The target was a TusE/DsrC/DsvC family sulfur relay protein from Maridesulfovibrio.

Target sequence: MAQVEYEGKTFEVDEDGFLLKFEDWAPEWVDYVKESEGIKEISEEHQKVLDFLQDYYKKNGIAPMVRILSKITGYKLKHIYELFPSGPGKGACKMAGLPKPTGCV

Starting minibinder: SSFVSRAAFRRYQARARRVIELLERFRRAGGLSGARAVQLEAILDDFREFLREMRLAEPGEFTEEDMELQEELTDIAFEFLRRQ

Backbone model:
């Protein structure tokens, strides 16, 4: 178990830096990930993606597949990569406090 | 949008595998670090997820609109490679 301290708050993270428990998510987590990703500002478009990811996770217990994210937000995948340089999984899902996306292996 | 034919579905699968192979060869050649390496892994992860989705489905379950996402991924991958 690892910890991240940001602006007086401590977050427990997994070995890949994802938030360990979704319930510990707070706005300060967004700011932490934004700075670590080099994103200058969280726009309304960023927030739309984050809100969708959190709502989807609350309803389904898993992160959406990239295809579903693109379809529902209406954003082309290229635009999602522009918003989140580390991509939908390591970027957007991480900032939303979701666990690392799991695929079939 | 209409459903993709069996032949088109197989062509998309083959193309995805070839793009993954190109990205993996590029990674093995070295020279990436930091944010660039993370971006490469993200593109690979998305391609592998899409290919896994196709493997678990029947050809008639995918529309041409669904394949447009793979075309976007392909464009992202080649744009990434071109910028290196």
């Amino acid at each position: 178990m690892a910890q991240v301290e940001y602006e007086g708050k401590t977050f427990e993270v997994d070995e890949d830096g994802f938030l360990l428990k979704f319930e510990d998510w707070a706005p300060e987590w967004v700011d932490y990930v934004k700075e670590s990703e080099g994103i200058k500002e969280i726009s309304e478009e960023h927030q739309k993606v984050l809100d969708f990811l959190q709502d989807y996770y609350k309803k389904n217990g898993i992160a959406p597949m990239v295809r579903i994210l693109s379809k529902i937000t209406g954003y082309k995948l290229k635009h999602i990569y522009e918003l989140f340089p580390s991509g939908p999984g390591k970027g957007a899902c991480k900032m939303a406090g979701l666990p690392k996306p799991t695929g079939c292996v | 949008s209409s459903f993709v034919s069996r032949a088109a579905f197989r062509r998309y699968q083959a193309r995805a595998r070839r793009v993954i192979e190109l990205l993996e060869r590029f990674r093995r050649a070295g020279g990436l670090s930091g944010a660039r390496a993370v971006q490469l892994e993200a593109i690979l992860d998305d391609f592998r997820e899409f290919l896994r989705e196709m493997r678990l489905a029947e050809p008639g379950e995918f529309t041409e609109e669904d394949m447009e996402l793979q075309e976007e991924l392909t464009d992202i991958a080649f744009e990434f490679l071109r910028r290196q």

None of these binders was made or assayed; all structures and binding effects are computed predictions.

## Candidate 1

With A29R and E72D, the binder was expected to bind more avidly than the starting design, and it became the reference, the design to beat. On binder helix 3, D72 kept its hydrogen bond to the backbone of target L77 but packed against K78 instead of K76 and L77. R29, on helix 1, made no steady contact. These modest shifts did not clearly explain the gain.

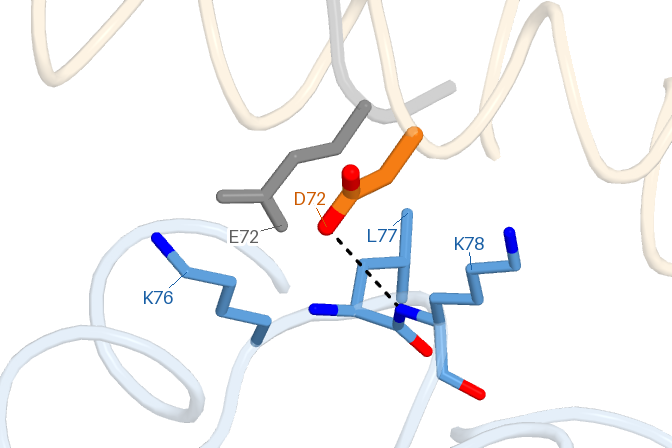
E72D beside target K76, L77 and K78, with the old side chain gray, the new one orange and target residues blue. Throughout, dashed lines are the polar contacts of just the one model drawn; a bond that most other predictions lack is treated as absent in the text.

## Candidate 2

Judged against the reference, A42N, E49Q, F50L and L69T conferred greatly diminished predicted binding. On binder helix 2, N42 traded a backbone hydrogen bond with target Y81 for a bond to S86's backbone. Q49 and the smaller T69 both stopped packing on target V66, T69 also left R67, and L50 made no steady contact. Thinner packing may have been the cost.

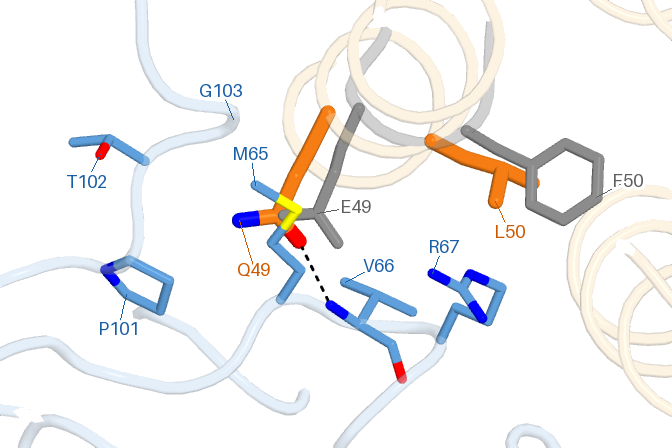
E49Q and F50L near target M65, V66 and R67.

## Candidate 3

As for D45M with E68K, the prediction was much poorer binding. Binder D45 and E68 had formed salt bridges with target K90 and K76. M45 packed on target C104 instead, while K68 found no partner. Stripping two acids from beside lysines plausibly did the damage.

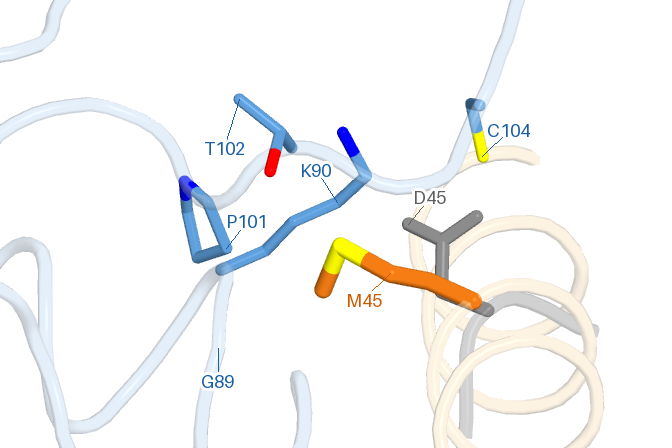
D45M near target K90 and C104.

## Candidate 4

With V38D and Q39I in place, the modelled binder appeared to underperform the reference badly. D38 replaced packing on target K90 with a salt bridge, but binder D45 lost its own bridge to that lysine, so the charge pair may simply have moved. Position 39 only grazed the target either way.

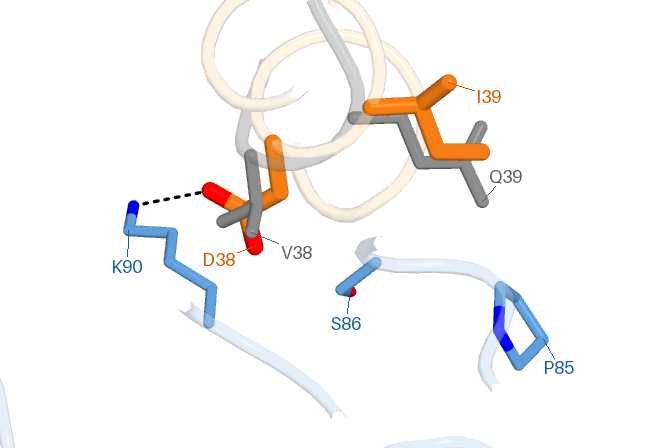
V38D and Q39I near target P85, S86 and K90.

## Candidate 5

The E49Q and L73A variant probably bound less strongly, by the prediction. Q49 preserved the glutamate's contacts with target M65 and V66, whereas A73 hardly reached target L77, against which the leucine had packed. Lost hydrophobic contact was a likely cause, although the missing charge could also have mattered.

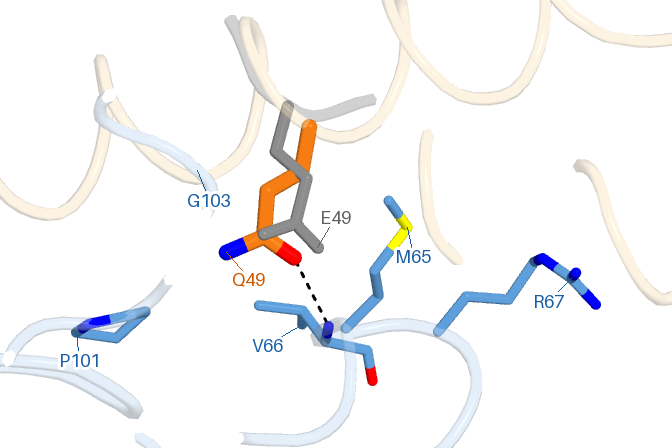
E49Q near target M65, V66 and R67.

## Candidate 6

For predicted binding, Q39H, I43F, E53D and L69W were very harmful. No reliable complex emerged. Binder I43 had rested on target Y81, L69 on V66, R67 and L77, and E53 had paired with R67. Two bulky rings and a shortened acid may have fitted poorly there.

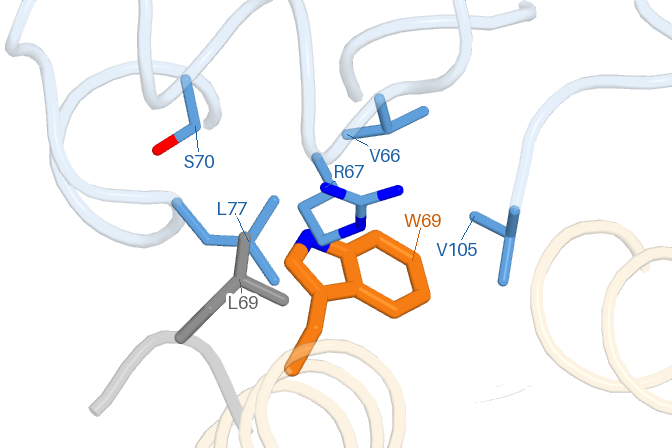
L69W near target V66, R67 and L77.

## Candidate 7

The binder with A42G and D46A was expected to bind far less avidly than the reference. Both positions lost hydrogen bonds with target Y81, and A46 also gave up the aspartate's packing on P88. The small replacements probably left this patch underfilled, and glycine tends to loosen a helix.

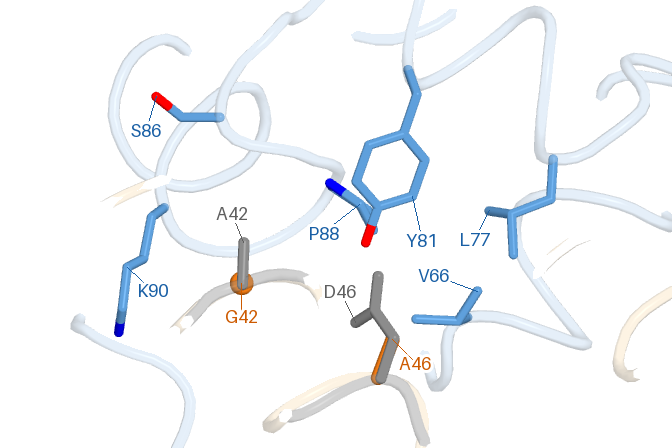
D46A and A42G near target Y81, S86 and P88.

## Candidate 8

Against the reference, I43L and E49I sharply diminished computed binding. L43 still lay on target Y81. I49, however, abandoned target M65 and V66 for P101 and G103. An isoleucine side chain cannot hydrogen-bond, so losing the link to V66's backbone was a reasonable suspect.

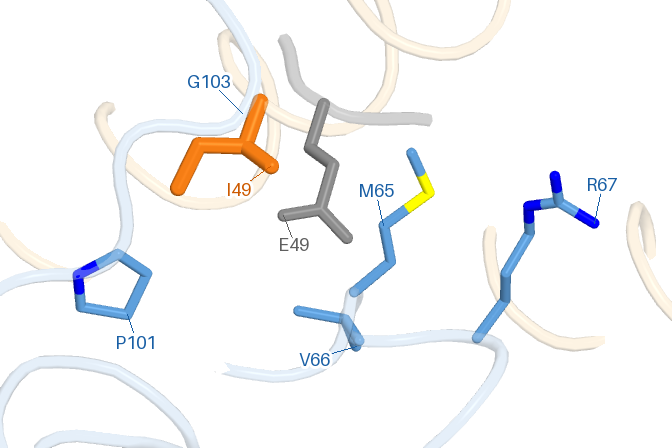
E49I near target M65, V66, P101 and G103.

## Candidate 9

For the A42D, E49L, R52Q and D72W variant, the prediction came to much weaker binding. Its placement was too uncertain to read contacts. Binder E49 and D72 had hydrogen-bonded to the backbone of target V66 and L77, a job poorly suited to the hydrophobic replacements, but no single mutation could be blamed.

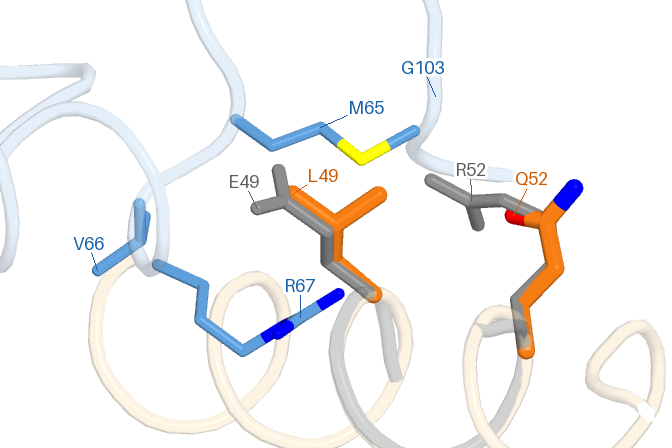
E49L and R52Q near target M65, V66, R67 and G103, with the variant laid onto the earlier design's pose.

## Candidate 10

Carrying A42D and D46V, the modelled binder appeared to outbind the reference, and replaced it. Where alanine had offered only a backbone bond to target Y81, D42 hydrogen-bonded to Y81 and the backbone of G89 and K90, and packed on S86, G87 and K90. V46 gave up the aspartate's Y81 bond, kept target P88 and added V66.

A carboxylate suits the backbone amides of a helix's first turn, such as target G89 and K90. That could explain the gain, though the mutations were not separated, and D42 had not rescued candidate 9.

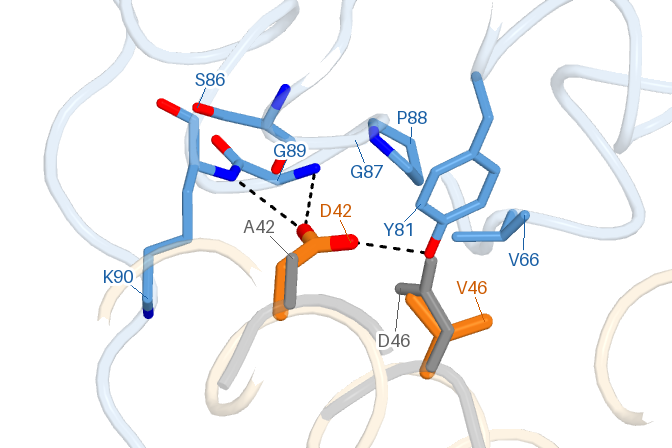
A42D and D46V near target V66, Y81 and S86 through K90.

## Candidate 11

The D42N, E49S, D72Y and I76V variant was predicted to bind far less strongly. No dependable binding mode was found. The mutations removed three interface charges and trimmed binder I76, which had covered target L77, K78 and Y81. Any of these could have contributed.

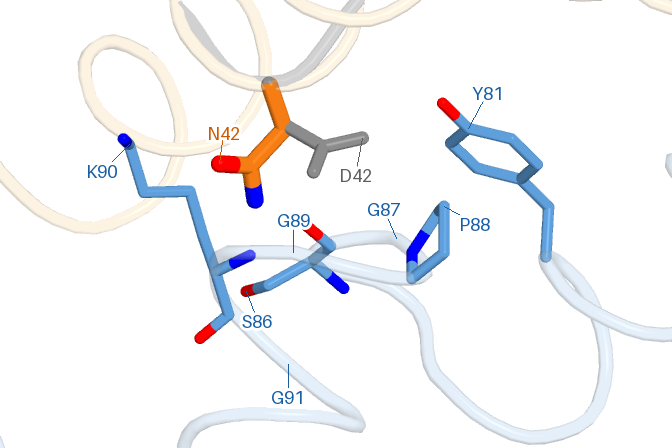
D42N near target Y81, G89 and K90, with the variant laid onto the earlier design's pose.

## Candidate 12

Together, A35V, V38N, Q39R and D66N were beneficial for predicted binding, and all four entered the reference. Glutamine 39 had merely brushed the target; R39 packed on target Y81 and hydrogen-bonded to the backbone of Y81 and P85, as befits a long side chain rich in donors. V35 gained contact with target E37 and P85, and N38 moved from K90 to S86. These additions apparently outweighed N66's loss of a salt bridge with target R67.

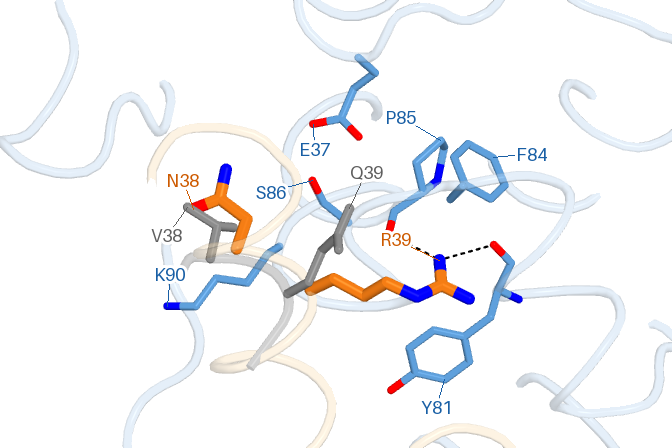
Q39R and V38N near target Y81, P85, S86 and K90.

## Candidate 13

With R39H and E49D, the binder was expected to bind less avidly than the reference. H39 kept the bond to target P85's backbone but lost the one to Y81's. D49 still touched target M65 but neither packed on nor bonded to V66. Both replacements seemed too short.

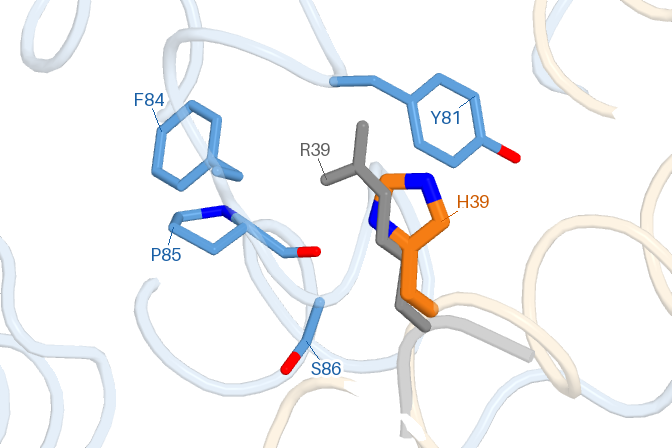
R39H near target Y81 and P85.

## Candidate 14

Relative to the reference, V4A, I43L, R52Q and T74M reduced computed binding. Binder positions 4 and 74 had no steady contacts, and L43 stayed on target Y81. The clearest loss was at 52, where arginine had packed on the target's terminal V105 and bonded to its backbone, while glutamine did neither.

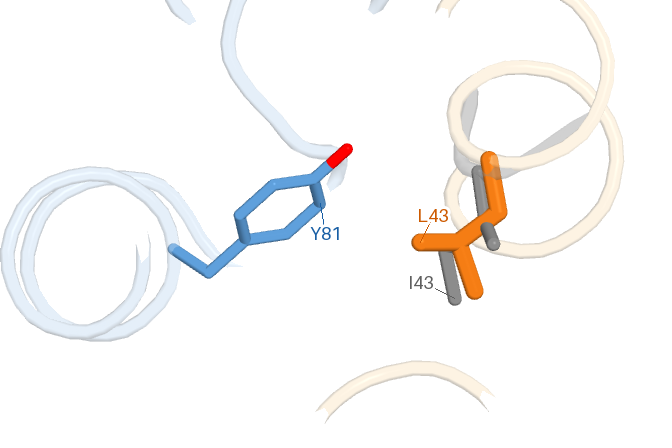
I43L beside target Y81.

## Candidate 15

In the case of N38L with L73Q, the model pointed to much worse binding. It could not settle on a complex. Binder N38 had touched target S86, and L73 had packed on L77 and Y81. A polar glutamine probably suited that hydrophobic patch poorly, consistent with candidate 5, though position 73 never changed alone.

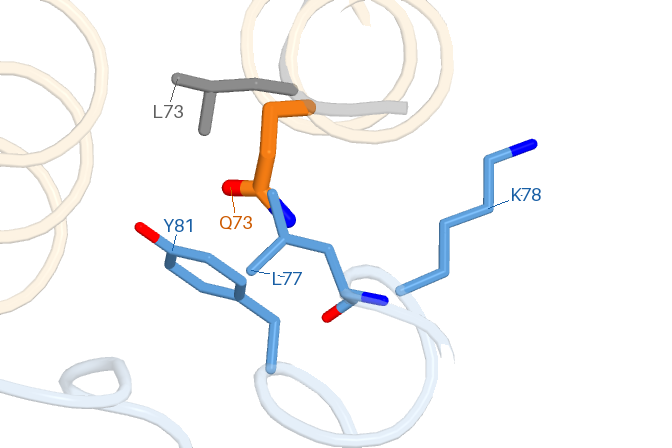
L73Q near target L77, K78 and Y81, with the variant laid onto the earlier design's pose.

## Candidate 16

With R39Y, D42E, F50L and E53Q in place, the binder appeared in the model to fall far short of the reference. Y39 packed on target Y81 without arginine's backbone bonds, and E42 lost its Y81 hydrogen bond. L50 left target L77, while Q53 gave up M65 and the R67 salt bridge. The damage was probably cumulative.

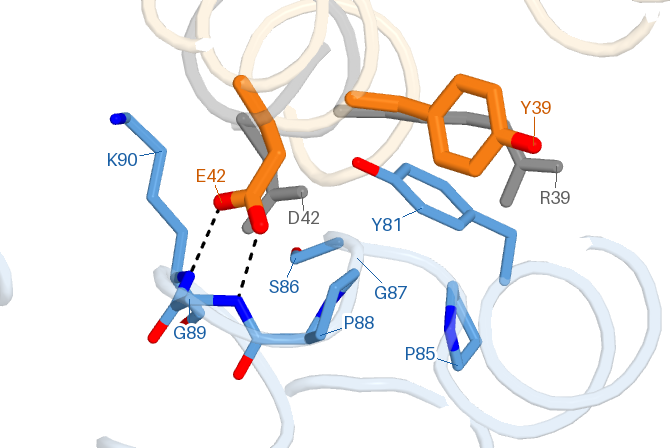
D42E and R39Y near target Y81 and P85 through K90.

## Candidate 17

The D42E and I76V variant probably bound much less strongly, according to the calculation. E42 retained the backbone bonds to target G89 and K90 but again lost the Y81 bond, suggesting that aspartate's length fitted better. The smaller V76 no longer reached target L77, and binder E49 came off V66.

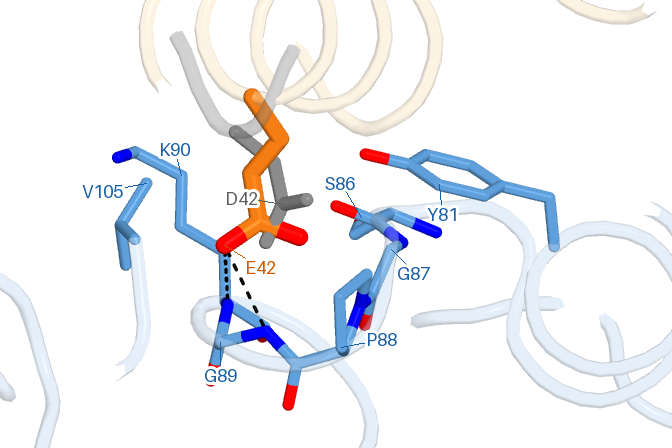
D42E near target Y81 and S86 through K90.

## Candidate 18

For predicted binding, V35F and E53L were severely harmful. F35 kept target P85 but lost E37. L53 still packed on target M65 but could not form the R67 salt bridge, and nearby binder E49 lost both M65 and V66. Removing the charge may have unsettled that end of the interface.

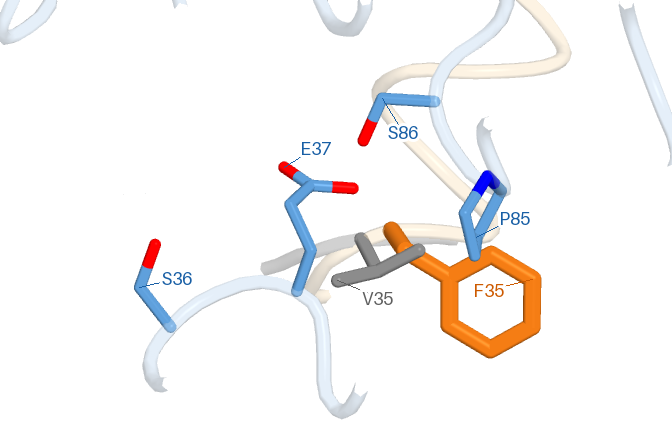
V35F near target E37 and P85.

## What the target wants

Candidate 12 was the best overall, predicted to bind far better than the starting design and with a confidently modelled interface. It carried A29R, A35V, V38N, Q39R, A42D, D46V, D66N and E72D.

Final sequence: SSFVSRAAFRRYQARARRVIELLERFRRRGGLSGVRANRLEDILDVFREFLREMRLAEPGEFTEENMELQEDLTDIAFEFLRRQ

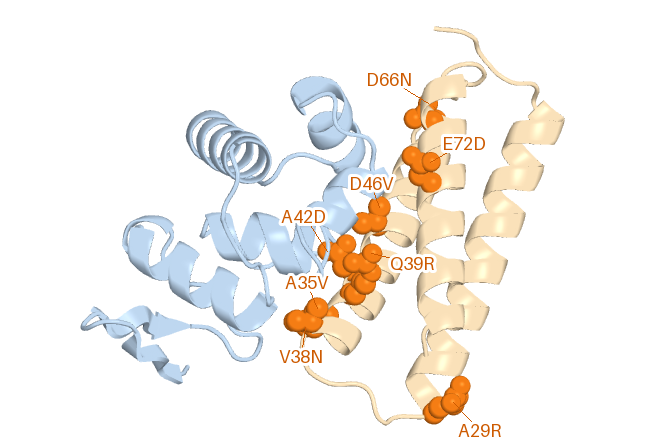
The final complex, with the target pale blue, the binder pale orange and side chains changed from the start as orange spheres.

Mutations always came in groups, so individual preferences remain inferences. On binder helix 2, the predictions favored polar side chains of the right length for the target's backbone: R39 for Y81 and P85, D42 for G89 and K90, E49 for V66, and R52 for V105. They also favored acids at binder 45 and 53, facing target K90 and R67.

The preferred packing was hydrophobic, with binder I43, L73 and I76 on target Y81, binder F50, L73 and I76 on target L77, and binder V46 and L69 on target V66 and R67, respectively. The predictions argued against shrinking these residues, making L73 polar, introducing large rings at 35, 43, 69 or 72, neutralizing the acids at 45 and 53, or swapping aspartate and glutamate at 42 and 49.